# Shaping a nanobody against thioredoxin

Target, thioredoxin from Parachlamydia acanthamoebae: MDKSWLFALLLLLSVNDLKAESPYQSNNFLVEEITEENFYSKTQERPTLIDFYAPWCGSCIIFEPTFVKIAQEMRERVIFYKVNIDTSWNLLEQYEIVSIPTLIFFKDGREINRHEGELPENSLKAFIYSNL

Starting nanobody (VHH): QVQLQESGGGLVQPGGSLRLSCTASESTVNILWMGWYRQISGKERELVARINITEDLYDYSDSVKGRFTITRDNTKNTVYLQMNSLKRGDTAVYYCNALNFRGGRLNYIWGQGTQVTVSS

Modelled complex:
């Protein structure tokens, strides 16, 4: 007596779902983008480092992983933000931004120091520590 | 070097209209915004209107809101200022302005200006 039910055990394996495209898939930390509307309130209470950037700027793109990494490492000492110059024209004029990326360090809502251009990781840390 | 060419200035009666044009001298894929400033005789140059590269952000001075409209044609590298309901206080030299990005640096560019006179 032949029983064909042995093939009824073929498991319908779900296809491996491709990982959903997600901006947060491999990184829990993001640098908040701020705008002209909240810039003043965001820079008042803690030491703050701001990256003035644009999404089409090649050196800004190359620098961003370093900025995010240090932002996560130093988040207990310094708050990190970024400002897109495409949408922040009054801030560009007020702070006389002439190149991007430009880093500006703030204490008590006032500019303490700045750096024009990207920085390697150790130089970025040194810049921050010199202004704490 | 990018140059800005203005046109469309002239004499108009109060309540009249003019349209200013400003064209950049070369393709400017990185012109972040273009706009208009004006200088009223005896005063400092002031913002009138400006528009960003994606045309979704506008900035108008309070004195021109509702009367002036800025538009941009990126295929022609040209910005326009439609000026309606003109008043005597709008008499000024109007300067085209652009901000471009080149070699990692932001560069502000000014036109030579065009006179607008509102007089009866």

The site includes target Trp89, Leu92 and Glu93 on a helical surface, target loop residues Trp56, Ile85, Thr87 and Ile97 to Ile100, and target Glu116 on a strand. The nanobody approaches with its three binding loops, CDR1, CDR2 and CDR3, and with framework Tyr37.

Numbering is sequential along each chain and follows no antibody scheme. Residues not marked as the target's belong to the binder. All structures and binding effects here are computed, and none is measured. Each variant is built on, and compared with, the parent sequence, meaning the best design so far.

## CDR3 position 106 and the CDR1 contacts

Q: What does Leu106Pro do in CDR3?

A: It is predicted to weaken binding greatly, and the parent sequence stays. Leu106 rests against target Ile85, Ile97 and Val98 and forms a backbone hydrogen bond with that valine. With proline, the model finds no reliable binding arrangement. Proline lacks an amide hydrogen and restricts the backbone, so it probably disrupts this pairing.

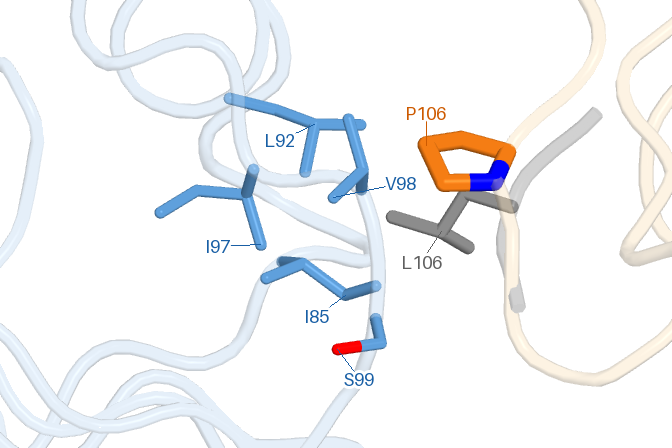
Leu106Pro is shown near target Ile85, Ile97 and Val98, with the old side chain gray, the new one orange and target residues blue. The close-ups each come from a single predicted structure, whose polar contacts are dashed; the discussion ignores those that don't recur across predictions.

Q: What happens with Trp33Tyr/Leu106Phe, in CDR1 and CDR3?

A: Predicted affinity increases, and this variant becomes the parent sequence. Tyr33 keeps tryptophan's contact with target Trp89, gives up target Leu92 and hydrogen-bonds to target Glu93. Phe106 retains leucine's contacts and also reaches target Trp56, Leu92, Ser99 and Ile100. Its ring plausibly fills this largely nonpolar patch better, although the effects of the two mutations cannot be separated.

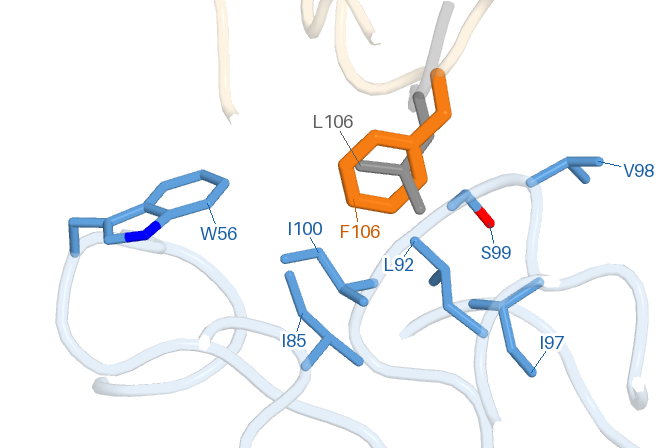
Leu106Phe is shown among target Trp56, Ile85, Leu92 and Ile97 to Ile100.

Q: Does Leu32Ile, a change of shape in CDR1, matter?

A: The modelled interaction gets stronger, and Ile32 is carried forward. In the parent sequence, Leu32 only grazes target Trp56, Ile85, Asp86 and Trp89, whereas Ile32 settles against target Trp56. Branching closer to the backbone may present the same nonpolar bulk more effectively to the indole ring.

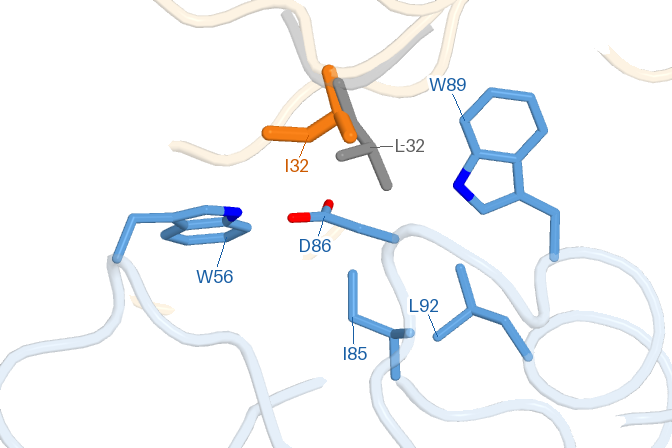
Leu32Ile is shown with target Trp56, Ile85, Asp86 and Trp89.

## CDR2 and CDR3 position 104

Q: How does Asn52Ser/Gly104Asn fare?

A: Predicted affinity is about the same, so neither mutation is adopted here. In CDR2, Ser52 lies against target Trp89 as asparagine does. In CDR3, Asn104 only brushes target Val98, Ser99 and Ile100, like the glycine it replaces. The similar contacts fit the similar outcome.

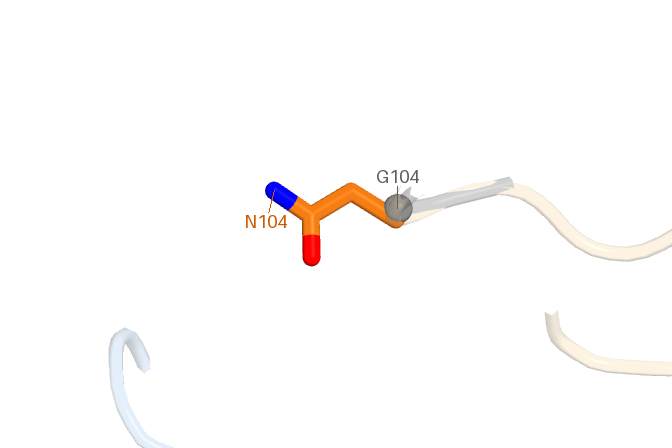
Gly104Asn is shown, with no target residue close enough to draw.

Q: What about nonpolar residues at the same positions, Asn52Val/Gly104Leu?

A: By the model, this variant is far less likely to bind, and it is dropped. Asn52 touches target Trp89 and Gly104 skims target Val98 to Ile100, but the variant has no dependable placement to compare. Branched valine may crowd the tryptophan, or leucine may distort CDR3.

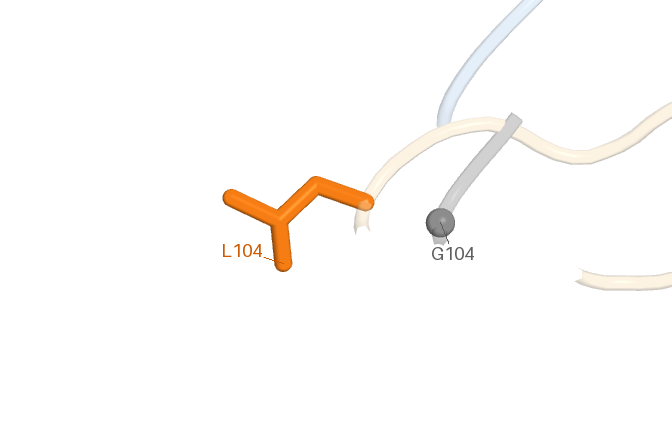
Gly104Leu is shown without target residues, none being near enough.

Q: What follows from Asn52Ser/Glu55Leu/Gly104Asn?

A: The combination is predicted to strengthen binding, and all three mutations enter the parent sequence. Ser52 still meets target Trp89, and Asn104 lightly touches target Ser59 as well as target Val98 to Ile100. In CDR2, Glu55 has no stable contact, whereas Leu55 leans on target Asp86.

Because the other two mutations are neutral as a pair, Glu55Leu appears to make the difference in this background. It may help by adding packing or by removing a negative charge near the aspartate.

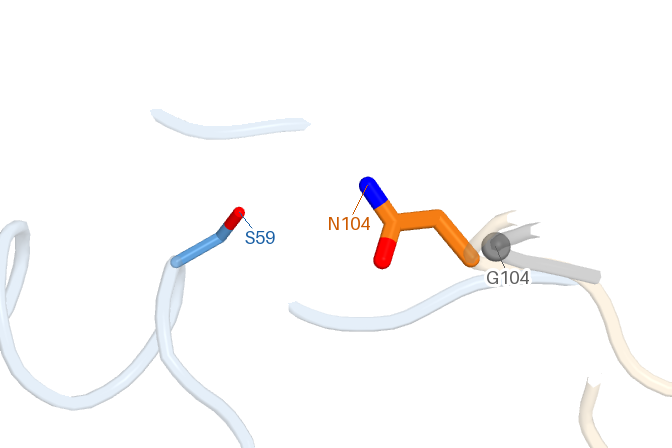
Gly104Asn is shown beside target Ser59.

## Aromatic contacts and neighboring loop positions

Q: Tyr33Phe/Phe106Tyr removes a hydroxyl from CDR1 and adds one to CDR3. What results?

A: Predicted affinity decreases sharply, and the parent sequence stands. Phe33 stays on target Trp89 but cannot hydrogen-bond to target Glu93. Tyr106 keeps the backbone bond to target Val98 while losing target Ile97 and Ser99, and Leu55 leaves target Asp86. A hydroxyl may fit poorly in the nonpolar patch around position 106, but either mutation could be responsible.

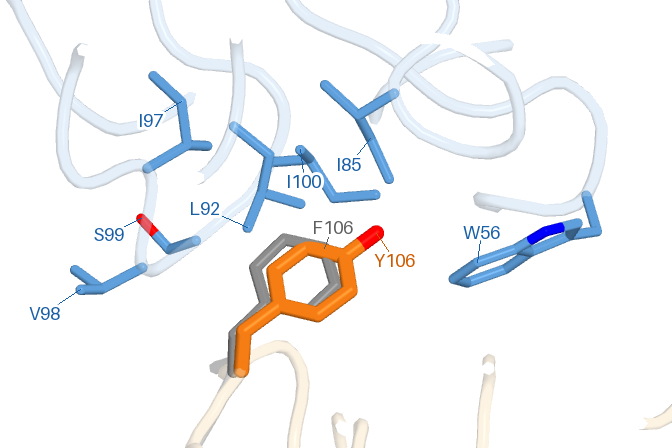
Phe106Tyr is shown among target Trp56, Ile85, Leu92 and Ile97 to Ile100.

Q: What is the effect of Asn100Asp/Phe101Val in CDR3?

A: The model makes this variant more likely to bind, and both mutations are kept. Binder position 100 has no lasting contact before or after. Val101 keeps phenylalanine's contact with target Trp56 but releases target Ile100.

Elsewhere, Asn104 gains a hydrogen bond to target Ser59 and Leu57 settles onto target Thr87 and Trp89, while Tyr33 loses its bond to target Glu93. These scattered changes suggest that the binder seats itself differently, though neither mutation can be credited alone.

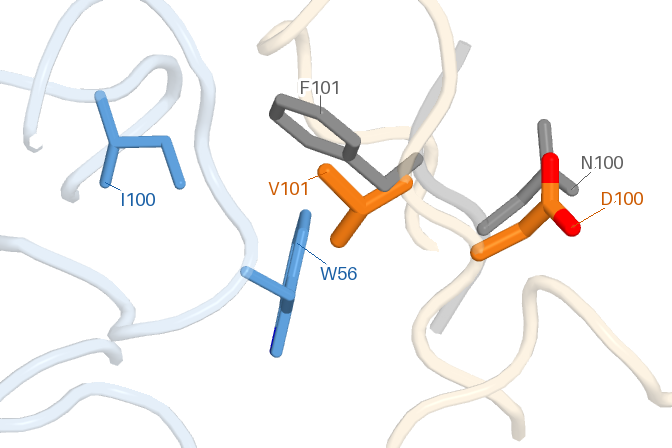
Asn100Asp and Phe101Val are shown with target Trp56 and Ile100.

Q: Does Asp56Pro/Arg102Asn, in CDR2 and CDR3, make a difference?

A: The modelled interaction gets weaker, so the variant is set aside. Neither position steadily touches the target in either form, and Tyr37 gains packing against target Glu93. The contacts do not explain the decline.

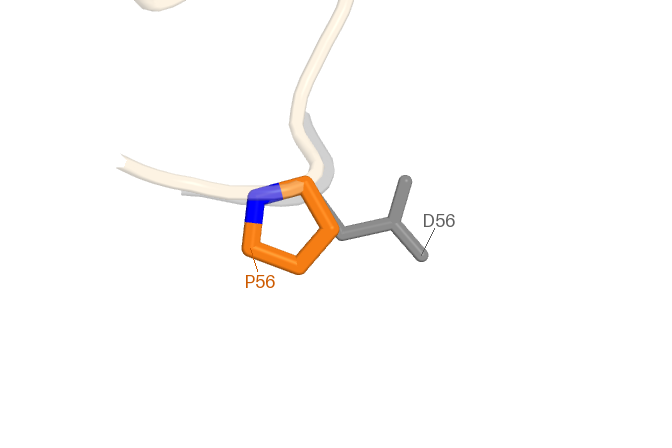
Asp56Pro is shown, with no target residue within drawing range.

Q: How does Tyr33Leu/Arg50Asn/Leu55Gly, spanning CDR1 and CDR2, compare?

A: Predicted affinity falls steeply, and none of the mutations is kept. In the parent sequence, Tyr33 and Arg50 both lie against target Trp89. Arg50 also hydrogen-bonds to target Asn90 and forms a salt bridge with target Glu93, while Leu55 now only skims target Asp86 and Thr87.

The variant cannot be placed with confidence. Short, neutral asparagine is unlikely to replace arginine's reach and charge, but the other mutations may also contribute.

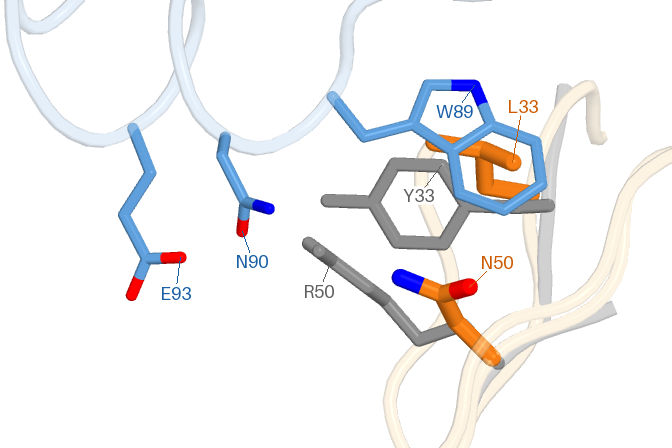
Arg50Asn and Tyr33Leu are shown near target Trp89, Asn90 and Glu93, with the variant laid onto the earlier design's pose.

## The edges of the interface

Q: What comes of Asn30Gly/Tyr108Lys, in CDR1 and CDR3?

A: The pair is predicted to weaken binding and is not retained. Position 30 makes no steady contact either way. Tyr108 hydrogen-bonds to the backbone of target Ile97, whereas Lys108 forms a salt bridge with target Glu93. Ile32 also picks up target Trp89. The new contacts may not repay the lost bond, or glycine may loosen CDR1.

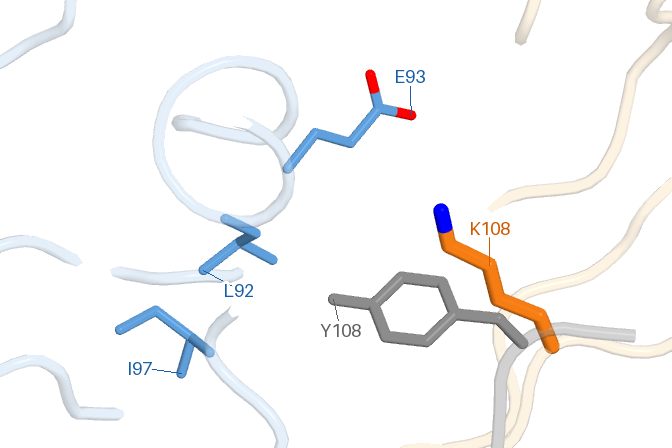
Tyr108Lys is shown with target Leu92, Glu93 and Ile97.

Q: What does Gly103Asn/Asn107Thr do in CDR3?

A: The modelled interaction is essentially unchanged, and the parent sequence remains. Neither position holds a contact with the target before or after, which may be why these small polar replacements are tolerated.

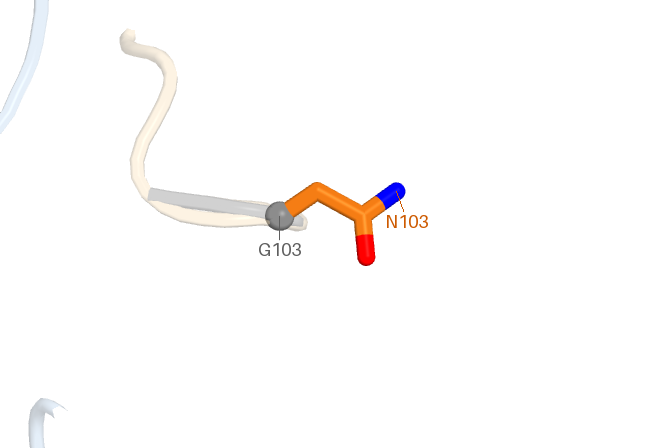
Gly103Asn is shown, with no target residue near enough to include.

Q: What happens when CDR1 and CDR2 carry Asn30Gly/Asp56Pro?

A: Predicted affinity decreases, and the variant is discarded. Both positions still lack stable target contacts, and Ile32 again gains target Trp89, so contacts offer no clear cause. Glycine frees a backbone and proline constrains it, so altered loop shape is plausible. Every variant containing either mutation fares worse, but neither is tested alone.

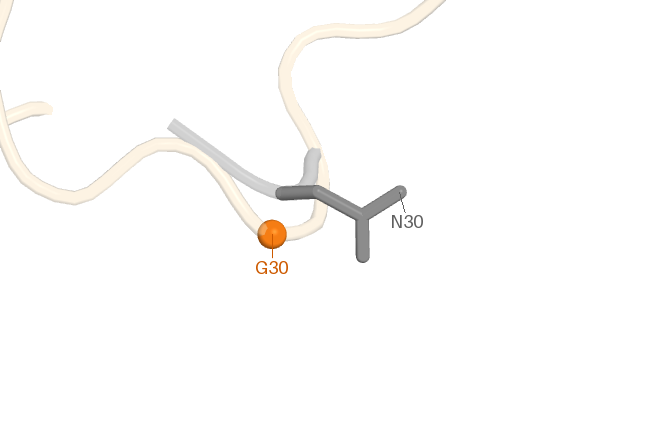
Asn30Gly is shown, with no target residue close enough to appear.

## Around target Trp89 and Val98

Q: How does Leu57Ile/Val101Lys, in CDR2 and CDR3, turn out?

A: It is less likely to bind, by the model, and is not carried forward. Ile57 keeps leucine's contact with target Trp89 but loses target Thr87. Lys101, like valine, touches target Trp56.

Asn104 loses its hydrogen bond to target Ser59, along with its packing and backbone bond to target Ile100. Arg105 gains contact with target Val98 and Phe106 with target Trp56, apparently without making up for those losses.

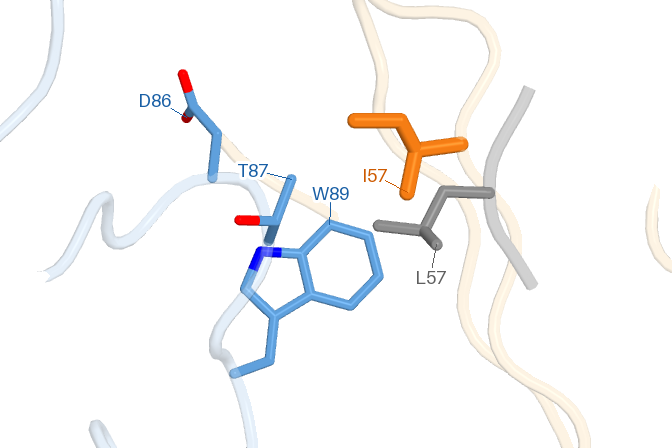
Leu57Ile is shown beside target Asp86, Thr87 and Trp89.

Q: Tyr33Arg/Arg102Ser adds an arginine to CDR1 and removes one from CDR3. What follows?

A: The modelled interaction gets much weaker, leaving the parent sequence in place. Arg33 keeps the contact with target Trp89 and adds a salt bridge to target Glu93. Position 102 still has no steady partner, and Phe106 loses target Ser99. These changes hardly explain so large a drop. Arginine may substitute poorly for an aromatic ring, especially with Arg50 already serving the same glutamate.

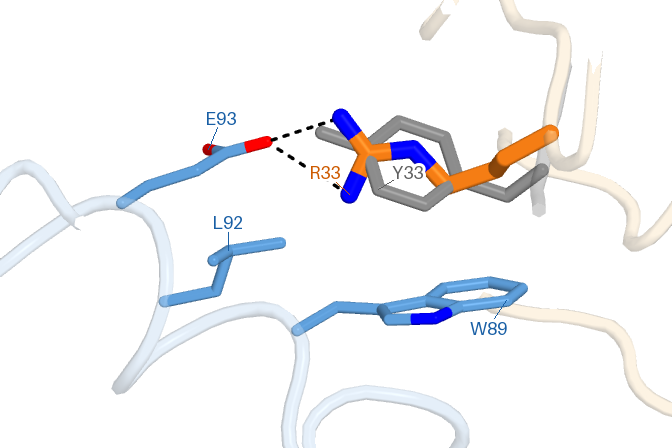
Tyr33Arg is shown with target Trp89, Leu92 and Glu93.

Q: What does the extra methyl group of Ser52Thr do in CDR2?

A: It is predicted to weaken binding greatly, so serine stays. Ser52 sits against target Trp89, whereas Thr52 only brushes target Asp86. Arg50 loses its bonds to target Asn90 and Glu93, and Leu57 leaves target Thr87.

Branching next to the backbone probably displaces this part of the interface. That reading fits the tolerance of both serine and the larger asparagine, as well as the poor result of the variant containing Val52.

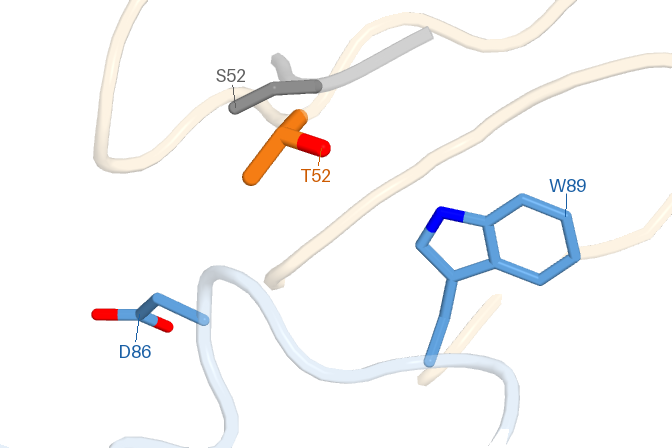
Ser52Thr is shown near target Asp86 and Trp89.

Q: What is the outcome of Ile32Asn/Phe106Val, in CDR1 and CDR3?

A: Predicted affinity decreases, and the parent sequence is retained. Asn32 trades isoleucine's contact with target Trp56 for hydrogen bonds to target Asp86 and Trp89. Val106 keeps target Val98 and Ser99, including the backbone bond, but no longer reaches target Ile85, Leu92, Ile97 or Ile100. Tyr108 gains a bond to the backbone of target Leu92. The added polar contacts seem not to compensate for the lost nonpolar packing.

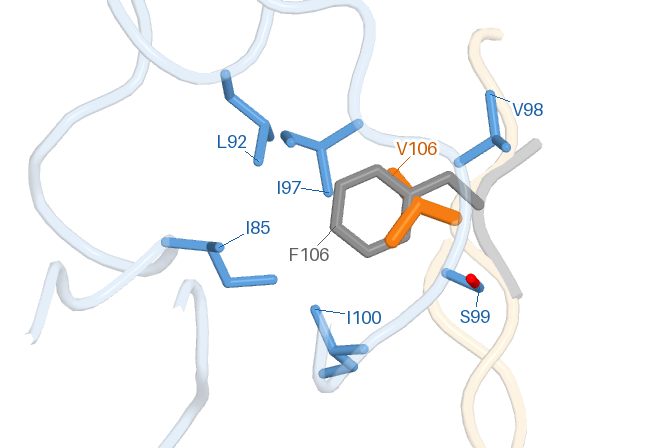
Phe106Val is shown among target Ile85, Leu92 and Ile97 to Ile100.

## The whole interface

The best design carries Leu32Ile/Trp33Tyr/Asn52Ser/Glu55Leu/Asn100Asp/Phe101Val/Gly104Asn/Leu106Phe. It is predicted to bind far better than the starting nanobody, and its interface is modelled with confidence.

Final sequence: QVQLQESGGGLVQPGGSLRLSCTASESTVNIIYMGWYRQISGKERELVARISITLDLYDYSDSVKGRFTITRDNTKNTVYLQMNSLKRGDTAVYYCNALDVRGNRFNYIWGQGTQVTVSS

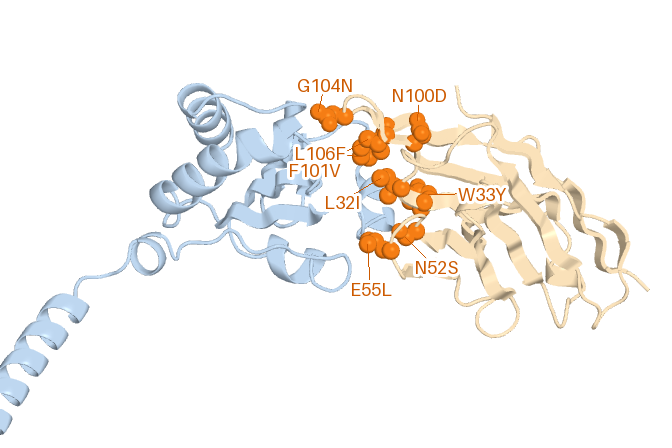
The final complex is shown with the target pale blue, the binder pale orange and side chains that differ from the start as orange spheres.

Along target Ile97 to Ile100, the predictions favor backbone pairing combined with nonpolar packing. Phe106 supplies both, bonding to target Val98 while its ring extends to target Ile85 and Leu92. Polar contacts flank it: Asn104 with target Ser59 and the backbone of target Ile100, Arg105 with target Glu116, and Tyr108 with the backbone of target Ile97.

Around target Trp89, they favor aromatic Tyr33, small Ser52, nonpolar Leu57 and long, positive Arg50, with Asp59 also touching the ring. Arg50 and Tyr37 engage target Glu93. Leucine is preferred to glutamate at position 55, near target Asp86, and compact nonpolar Ile32 and Val101 cover target Trp56.

The predictions most clearly disfavor proline at binder position 106 and threonine at 52. With less certainty, because the mutations come in combinations, they argue against replacing Tyr33 or Arg50, putting tyrosine or valine at 106, and introducing Gly30 or Pro56. They also discourage giving up well-fitted packing merely to gain a salt bridge or hydrogen bond.